How does a binder grip a surface where aspartates and glutamates, which hold on to water, lie among tyrosines and aliphatic side chains that are better buried? That is the problem an EexN family lipoprotein from Flavobacteriales poses for this nanobody. Every structure and binding outcome here is a computer prediction, not a measurement.

Target: MKFKLFSIFALAIFATSSCSDPDAWDDEKKQVLIDKCDTEIYDCDCYVKTTVEAFPKAQDYNKTLENESANADAVEAYYQKLDGCMTE

Starting nanobody: QVQLVESGGGLVQPGGSLRLSCVDSRSIFSAYLLNWYRQAPGKERELVAALTSGGKTKYADSVKGRFTISRDNAKNTVYLQMRDLKPEDTAVYYCNLELIAHPENSPWGQGTQVTVSS

Predicted structure:
């Protein structure tokens, strides 16, 4: 959890979910997916939706895709789910 | 940096055929999105064909029905079979093995020239 230093009631303004929840698919993490989406191949809204469904916890997405060769079966299964998003 | 090797290009008459090959040695070859691109002089590089790990294909409209992308996972090889070649198919052809989650790290080949001329 990213907690900005806030001494007394200085700032109740820092939402903990935006700072440090590795499991949440917040808007920032979804934008990273959109930026990676190959628009030549995929409908990117479909790509994001399919990714979130395949990895309900964003941390699991990151752990799995961080080392694709070590997680080859899981990576291949995920990529095959993206076939439904392929554009004409 | 990984370098892929395309082969099978050359000079061919209109109506002829060529088969391009691209070989990769990496262990996760079966997971890649396999792409062929081409670039003619003075034009932007364009997607010609794509093949997903699940076996779905996509083709540029200009090559549909004439080109076929395929793979042999045992040989870590992607193919582009080109039939009924036309002068407008003249270009350098590149293979690209795309890591969907890490497109910035996707390797490219050096290219193979295809020239269609009478």
């Amino acid at each position: 959890m990213k907690f900005k230093l806030f001494s007394i009631f200085a700032l109740a303004i820092f939402a903990t979910s935006s700072c440090s929840d590795p499991d949440a698919w917040d808007d920032e993490k979804k934008q990273v997916l959109i930026d990676k989406c190959d628009t030549e191949i995929y409908d990117c809204d479909c790509y994001v939706k399919t990714t979130v469904e395949a990895f309900p916890k964003a941390q699991d997405y990151n752990k799995t895709l961080e080392n694709e060769s070590a997680n080859a079966d899981a990576v291949e299964a995920y990529y095959q789910k993206l076939d439904g998003c392929m554009t004409e | 940096q990984v370098q892929l090797v395309e082969s099978g290009g050359g000079l061919v008459q209109p109506g002829g055929s060529l088969r391009l090959s691209c070989v990769d040695s990496r262990s996760i070859f079966s997971a890649y999105l396999l792409n062929w691109y081409r670039q003619a002089p003075g034009k932007e590089r364009e997607l010609v064909a794509a093949l997903t790990s699940g076996g779905k294909t996509k083709y540029a409209d200009s090559v549909k029905g004439r080109f076929t992308i395929s793979r042999d996972n045992a040989k870590n090889t992607v193919y582009l079979q080109m039939r009924d070649l036309k002068p407008e198919d003249t270009a350098v052809y590149y293979c690209n093995l795309e890591l969907i989650a890490h497109p910035e790290n996707s390797p490219w080949g050096q290219g193979t020239q295809v020239t269609v001329s009478s």

Numbering is sequential along each chain, not by an antibody scheme. Edits are always in the binder, and the starting design is the first running best.

Q: In CDR1, I28 rests against target S69. Is the I28E mutant predicted to bind less well than the running best?

A: No, about as well, and the edit is not kept. Glutamate still reaches S69, suggesting that this contact does not require a hydrophobic side chain.

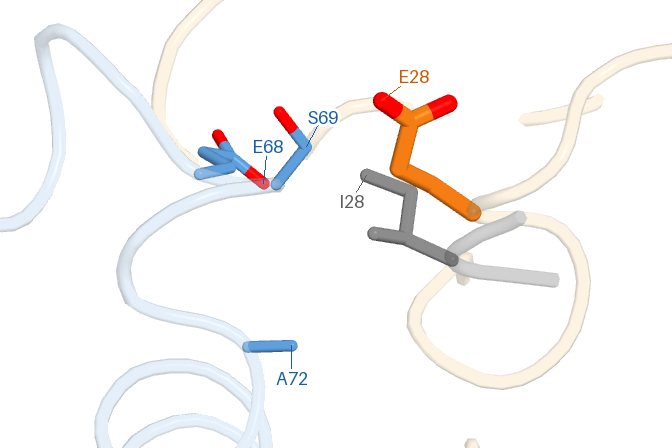
I28E beside target E68, S69 and A72, with the old side chain gray, the new one orange and the target's residues blue. In every panel, a dashed line is a polar contact in that particular model; some don't hold up in repeat predictions, and the text doesn't count them.

Q: S30 in CDR1 hydrogen-bonds to target E76, while G55 in CDR2 grazes target D83. Does S30A+G55P compromise predicted binding?

A: Yes, severely, and both edits are dropped. Alanine cannot make the hydrogen bond, proline gains nothing, and the binder's CDR3 loses contacts with target Y79 and L82. Proline may strain a turn suited to glycine, but neither edit is tested alone.

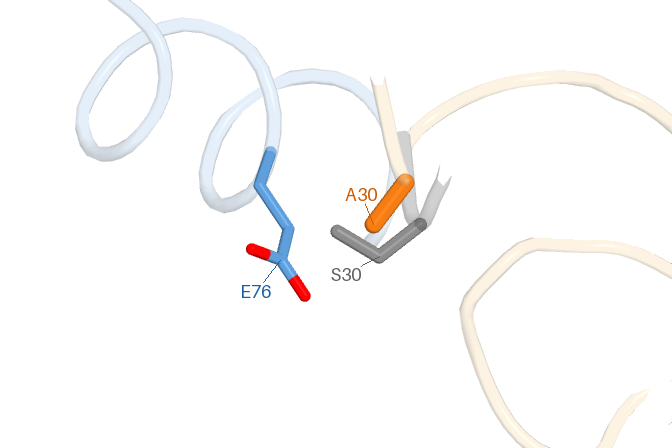
S30A beside target E76.

Q: G54 in CDR2 only brushes target Q80 and D83. Is G54R likely to hurt the interaction?

A: Yes, it likely does, so glycine stays. Arginine forms a salt bridge with D83 and a hydrogen bond to the Q80 backbone, but CDR3 loses contacts with target Y79 and E68. Accommodating the long side chain may shift the binder.

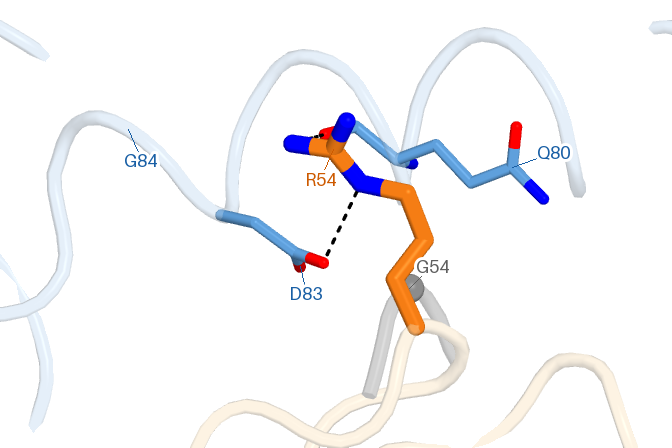
G54R with target Q80, D83 and G84.

Q: L99 in CDR3 makes only glancing contact with target E68 and Y79. Does L99H make a better or a worse binder in the model?

A: Neither; it stays comparable and is set aside. Histidine is just as loosely engaged, and nearby gains and losses of packing apparently cancel.

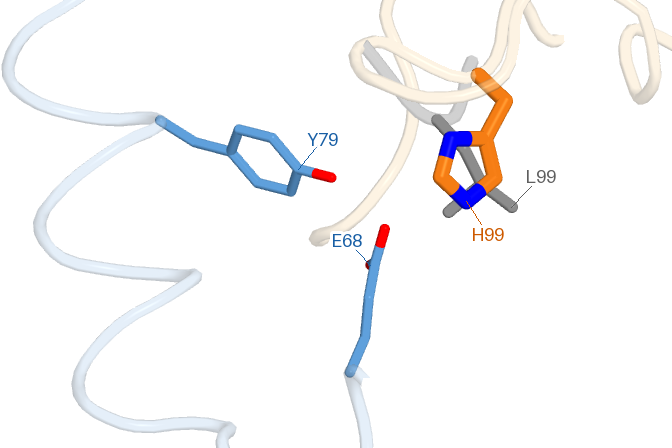
L99H near target E68 and Y79.

Q: In CDR3, I100 nestles against target Y42, Y79 and L82, its backbone hydrogen-bonding to Y79, and P103 leans on target K36. Is I100Y+P103L predicted to be worse at binding?

A: Yes, far worse, and it is discarded. No reliable bound arrangement emerges, so its contacts cannot be read. A bulkier residue at 100 or the loss of proline's rigidity could be responsible.

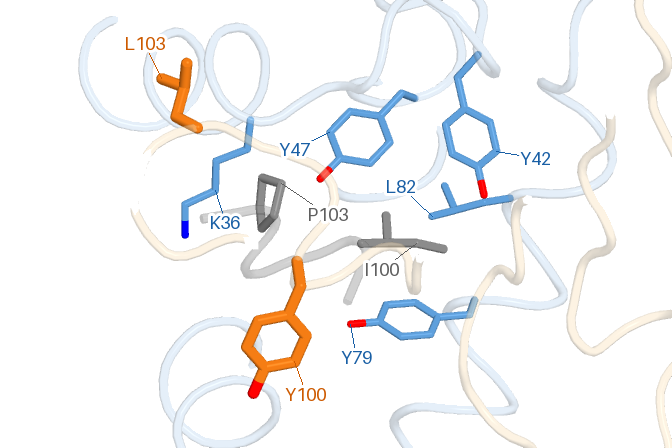
I100Y+P103L laid onto the earlier design's pose, with target K36, Y42, Y47, Y79 and L82.

Q: L34 in CDR1 has no lasting target contact, while T52 in CDR2 hydrogen-bonds to target D83 and touches M86. Would L34K+T52S be worth keeping?

A: Yes, predicted binding improves, and this mutant becomes the running best. Serine keeps the hydrogen bond but gives up threonine's packing, and lysine finds no steady partner. The contacts do not explain the gain, and neither edit can be credited alone.

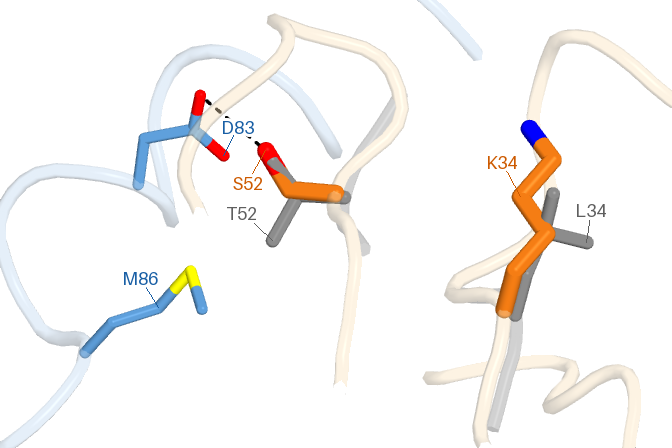
L34K+T52S with target D83 and M86.

Q: E98 in CDR3 lies against target D38, negative charge beside negative charge. Is the E98K mutant expected to bind less well?

A: No, about as well, and E98 stays. Lysine makes a salt bridge with D38, but the cost of stripping water from both charges may offset the attraction.

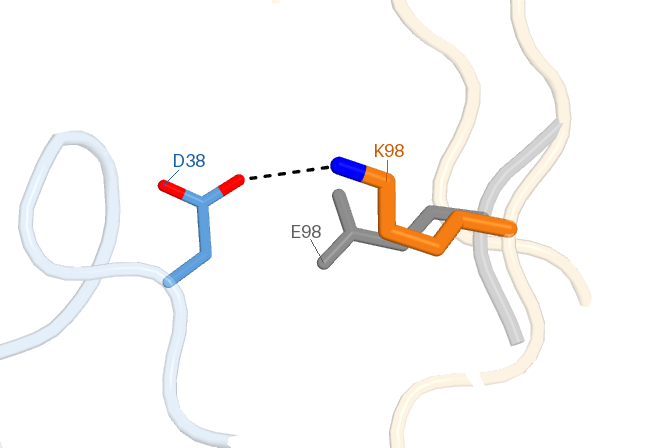
E98K beside target D38.

Q: L99 still only skims target E68 and Y79. Does L99F compromise modelled binding?

A: No, it roughly matches the running best and is not adopted. The ring settles against E68, but an acidic side chain probably offers little reward for hydrophobic contact.

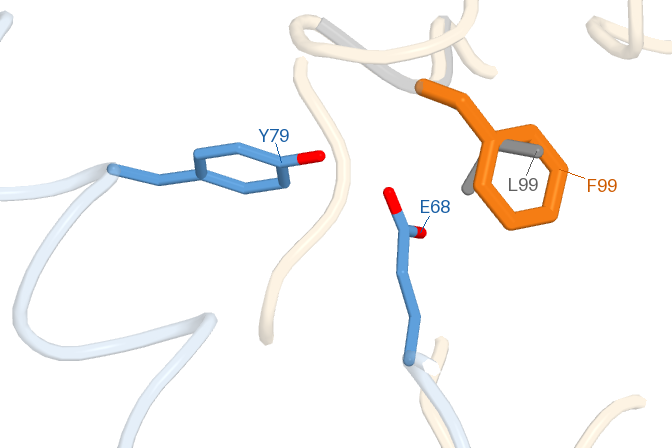
L99F near target E68 and Y79.

Q: K56 in CDR2 lies along target D83 and M86 and hydrogen-bonds to the D83 backbone. Is K56I likely to hurt the interaction?

A: No, it probably stays about the same, and lysine is retained. Isoleucine preserves the packing without that bond, while binder S53 gains one to target E76. Lysine's hydrocarbon stem may matter more here than its charge.

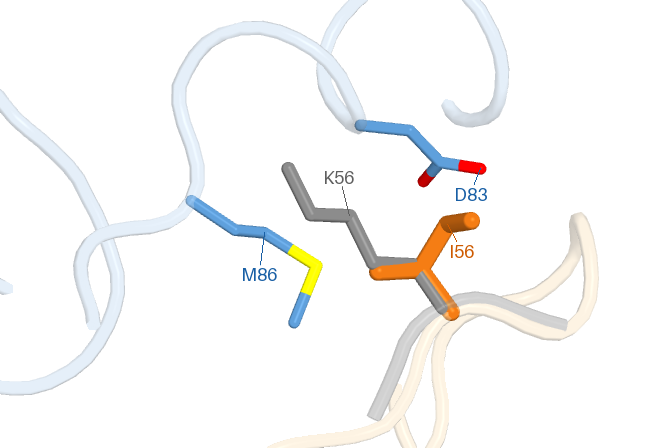
K56I against target D83 and M86.

Q: A31 in CDR1 touches target E76. Does A31L give a better or a worse predicted binder?

A: A better one, and it becomes the running best. Leucine spreads across target E68, A72, V75 and E76, plausibly covering a hydrophobic patch that alanine is too short to reach. The hydrogen bonds from binder S30 to E76 and from binder I100 to target Y79 disappear, so neither seems essential.

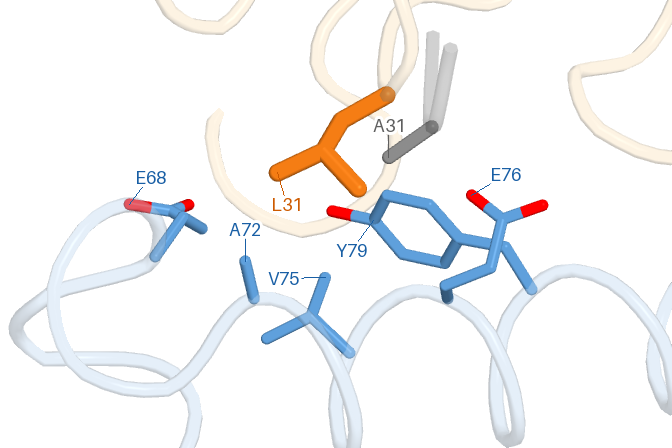
A31L among target E68, A72, V75, E76 and Y79.

Q: L33 in CDR1 sits against target I41. Is the L33Y mutant computed to be worse at binding?

A: Yes, much worse, so leucine stays. Tyrosine touches target I41, Y42 and M86 and hydrogen-bonds to Y42 and D83, while the binder's framework L47 loses I41. Despite the extra contacts, the ring may crowd this spot or bury its hydroxyl at a cost.

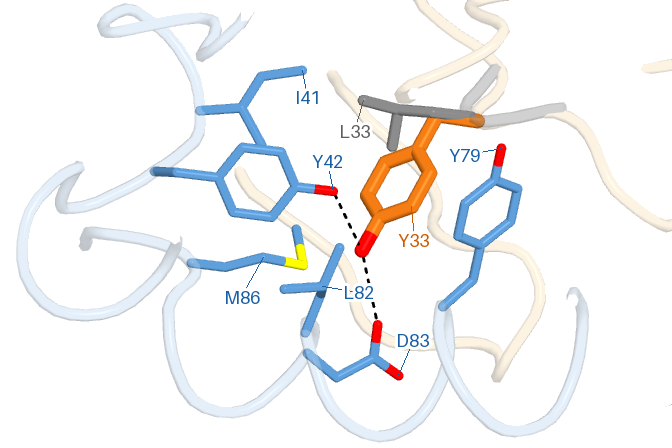
L33Y among target I41, Y42, Y79, L82, D83 and M86.

Q: P103 in CDR3 rests on target K36. Would P103F be worth keeping?

A: No, predicted binding declines steeply. Phenylalanine reaches target K36, C37, D38, Y42 and Y47, and contacts shift as far away as binder K58. Both mutants lacking this proline fare badly, which suggests that it holds CDR3 in a useful shape.

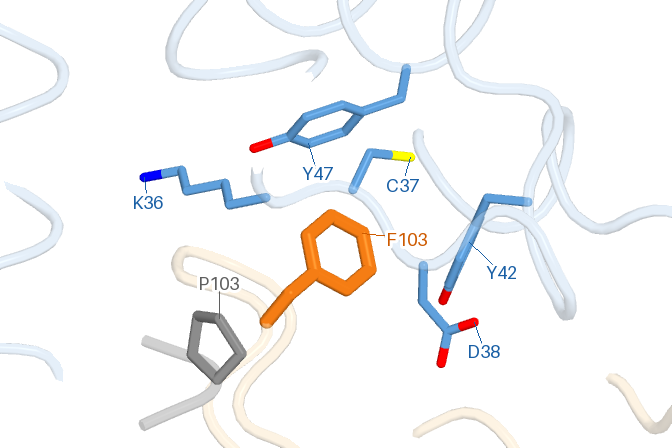
P103F among target K36, C37, D38, Y42 and Y47.

Q: With L31 now in the binder, E98 still faces target D38. Is E98K predicted to bind less well in this setting?

A: No, about as well, and it is again left out. The salt bridge forms and binder I100 regains its backbone bond to target Y79, yet pairing these charges seems to bring no net benefit.

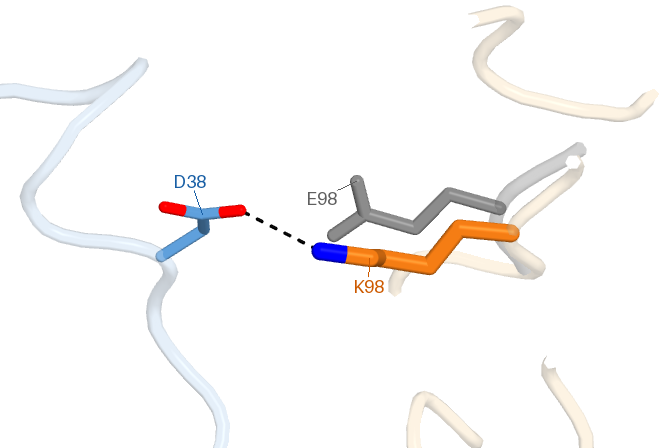
E98K with target D38.

Q: L99 remains barely in touch with target E68 and Y79. Does L99D compromise predicted binding?

A: No, it is an improvement and becomes the running best. Aspartate puts a like charge near E68, so its direct contact does not explain the result. Binder I28 gains packing on E68 and binder H102 on target L65, while binder I100 loses target L82. A short polar residue may let the loop settle differently.

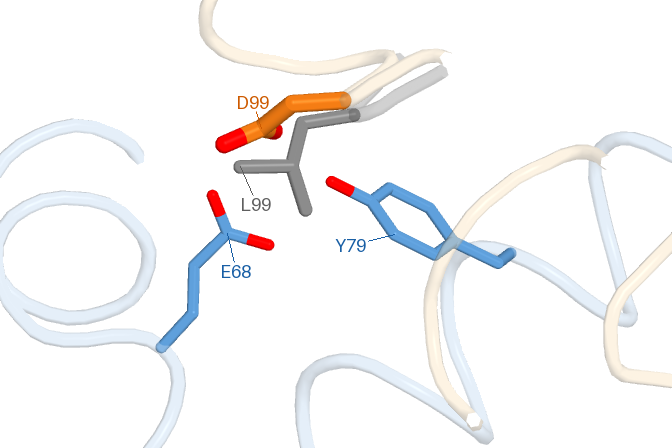
L99D near target E68 and Y79.

Q: S53 in CDR2 lightly brushes target E76 and Y79. Is S53T likely to hurt the interaction?

A: No, it probably changes little, and serine stays. Threonine and binder L31 both pick up contact with Y79, but the extra methyl group apparently buries too little to matter.

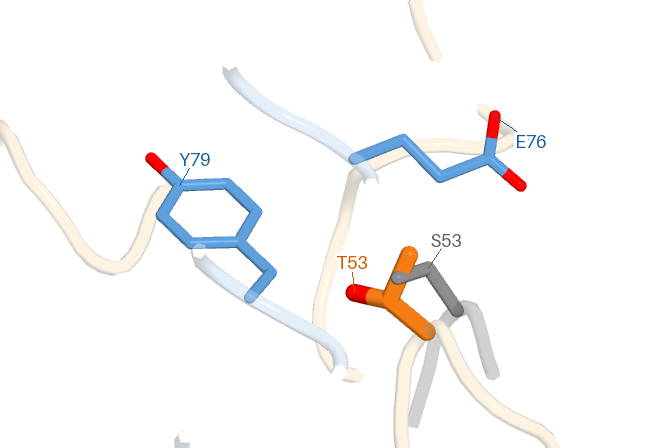
S53T near target E76 and Y79.

Q: I28 now touches target E68 and S69, and D99 sits close to E68. Does I28L+D99N make a better or a worse binder in the model?

A: Neither; it stays comparable and is not taken up. Leucine keeps the same partners, and asparagine hydrogen-bonds to target E68 and Y79, while binder H102 loses its bond to E68 and its contact with target L65. This hints that position 99 need not be charged, though the accompanying edit leaves that uncertain.

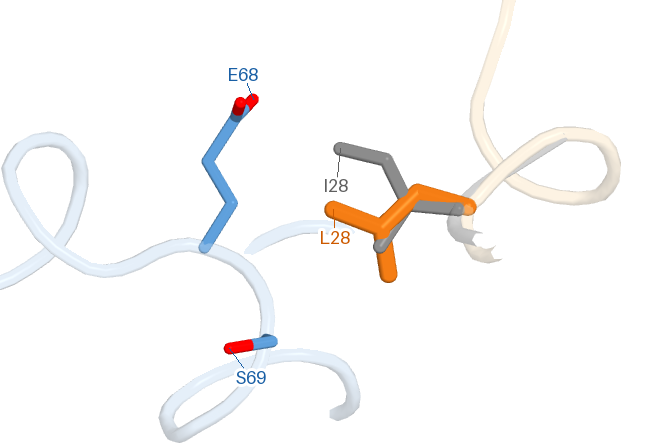
I28L beside target E68 and S69.

The best design overall carries A31L+L34K+T52S+L99D. It is predicted to bind far better than the start, with a confidently modelled interface.

Final nanobody: QVQLVESGGGLVQPGGSLRLSCVDSRSIFSLYLKNWYRQAPGKERELVAALSSGGKTKYADSVKGRFTISRDNAKNTVYLQMRDLKPEDTAVYYCNLEDIAHPENSPWGQGTQVTVSS

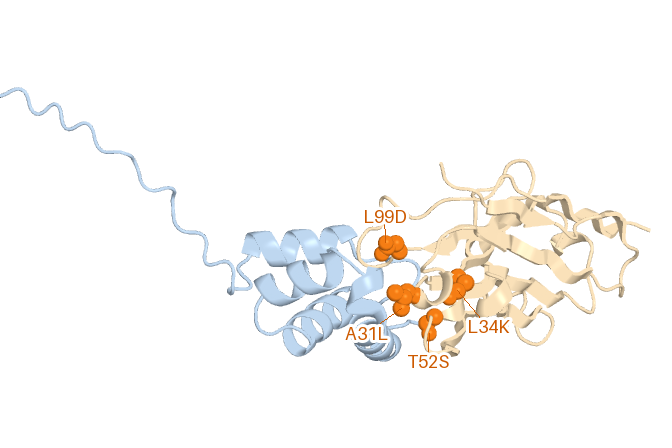
The whole final complex, with the target pale blue, the binder pale orange and side chains that differ from the start as orange spheres.

The predictions favor aliphatic side chains fitted to this target's hydrophobic spots: leucine at binder position 31 over target A72 and V75, leucine at 33 against I41, and the original isoleucine at 100 against Y42 and Y79. Around them, binder S52 hydrogen-bonds to target D83, binder K58 to target E40 and T87, and the backbone of binder A101 to target K36 and Y79. Position 99 appears to suit a short polar residue, while 28, 53, 56 and 98 tolerate the substitutions tried.

The predictions also favor keeping glycine at 54 and proline at 103, and avoiding aromatic rings at 33 and 103. Although the target's surface is acidic, new salt bridges to D38 and D83 bring no modelled gain, so a good fit appears to count for more than added contacts or matched charges.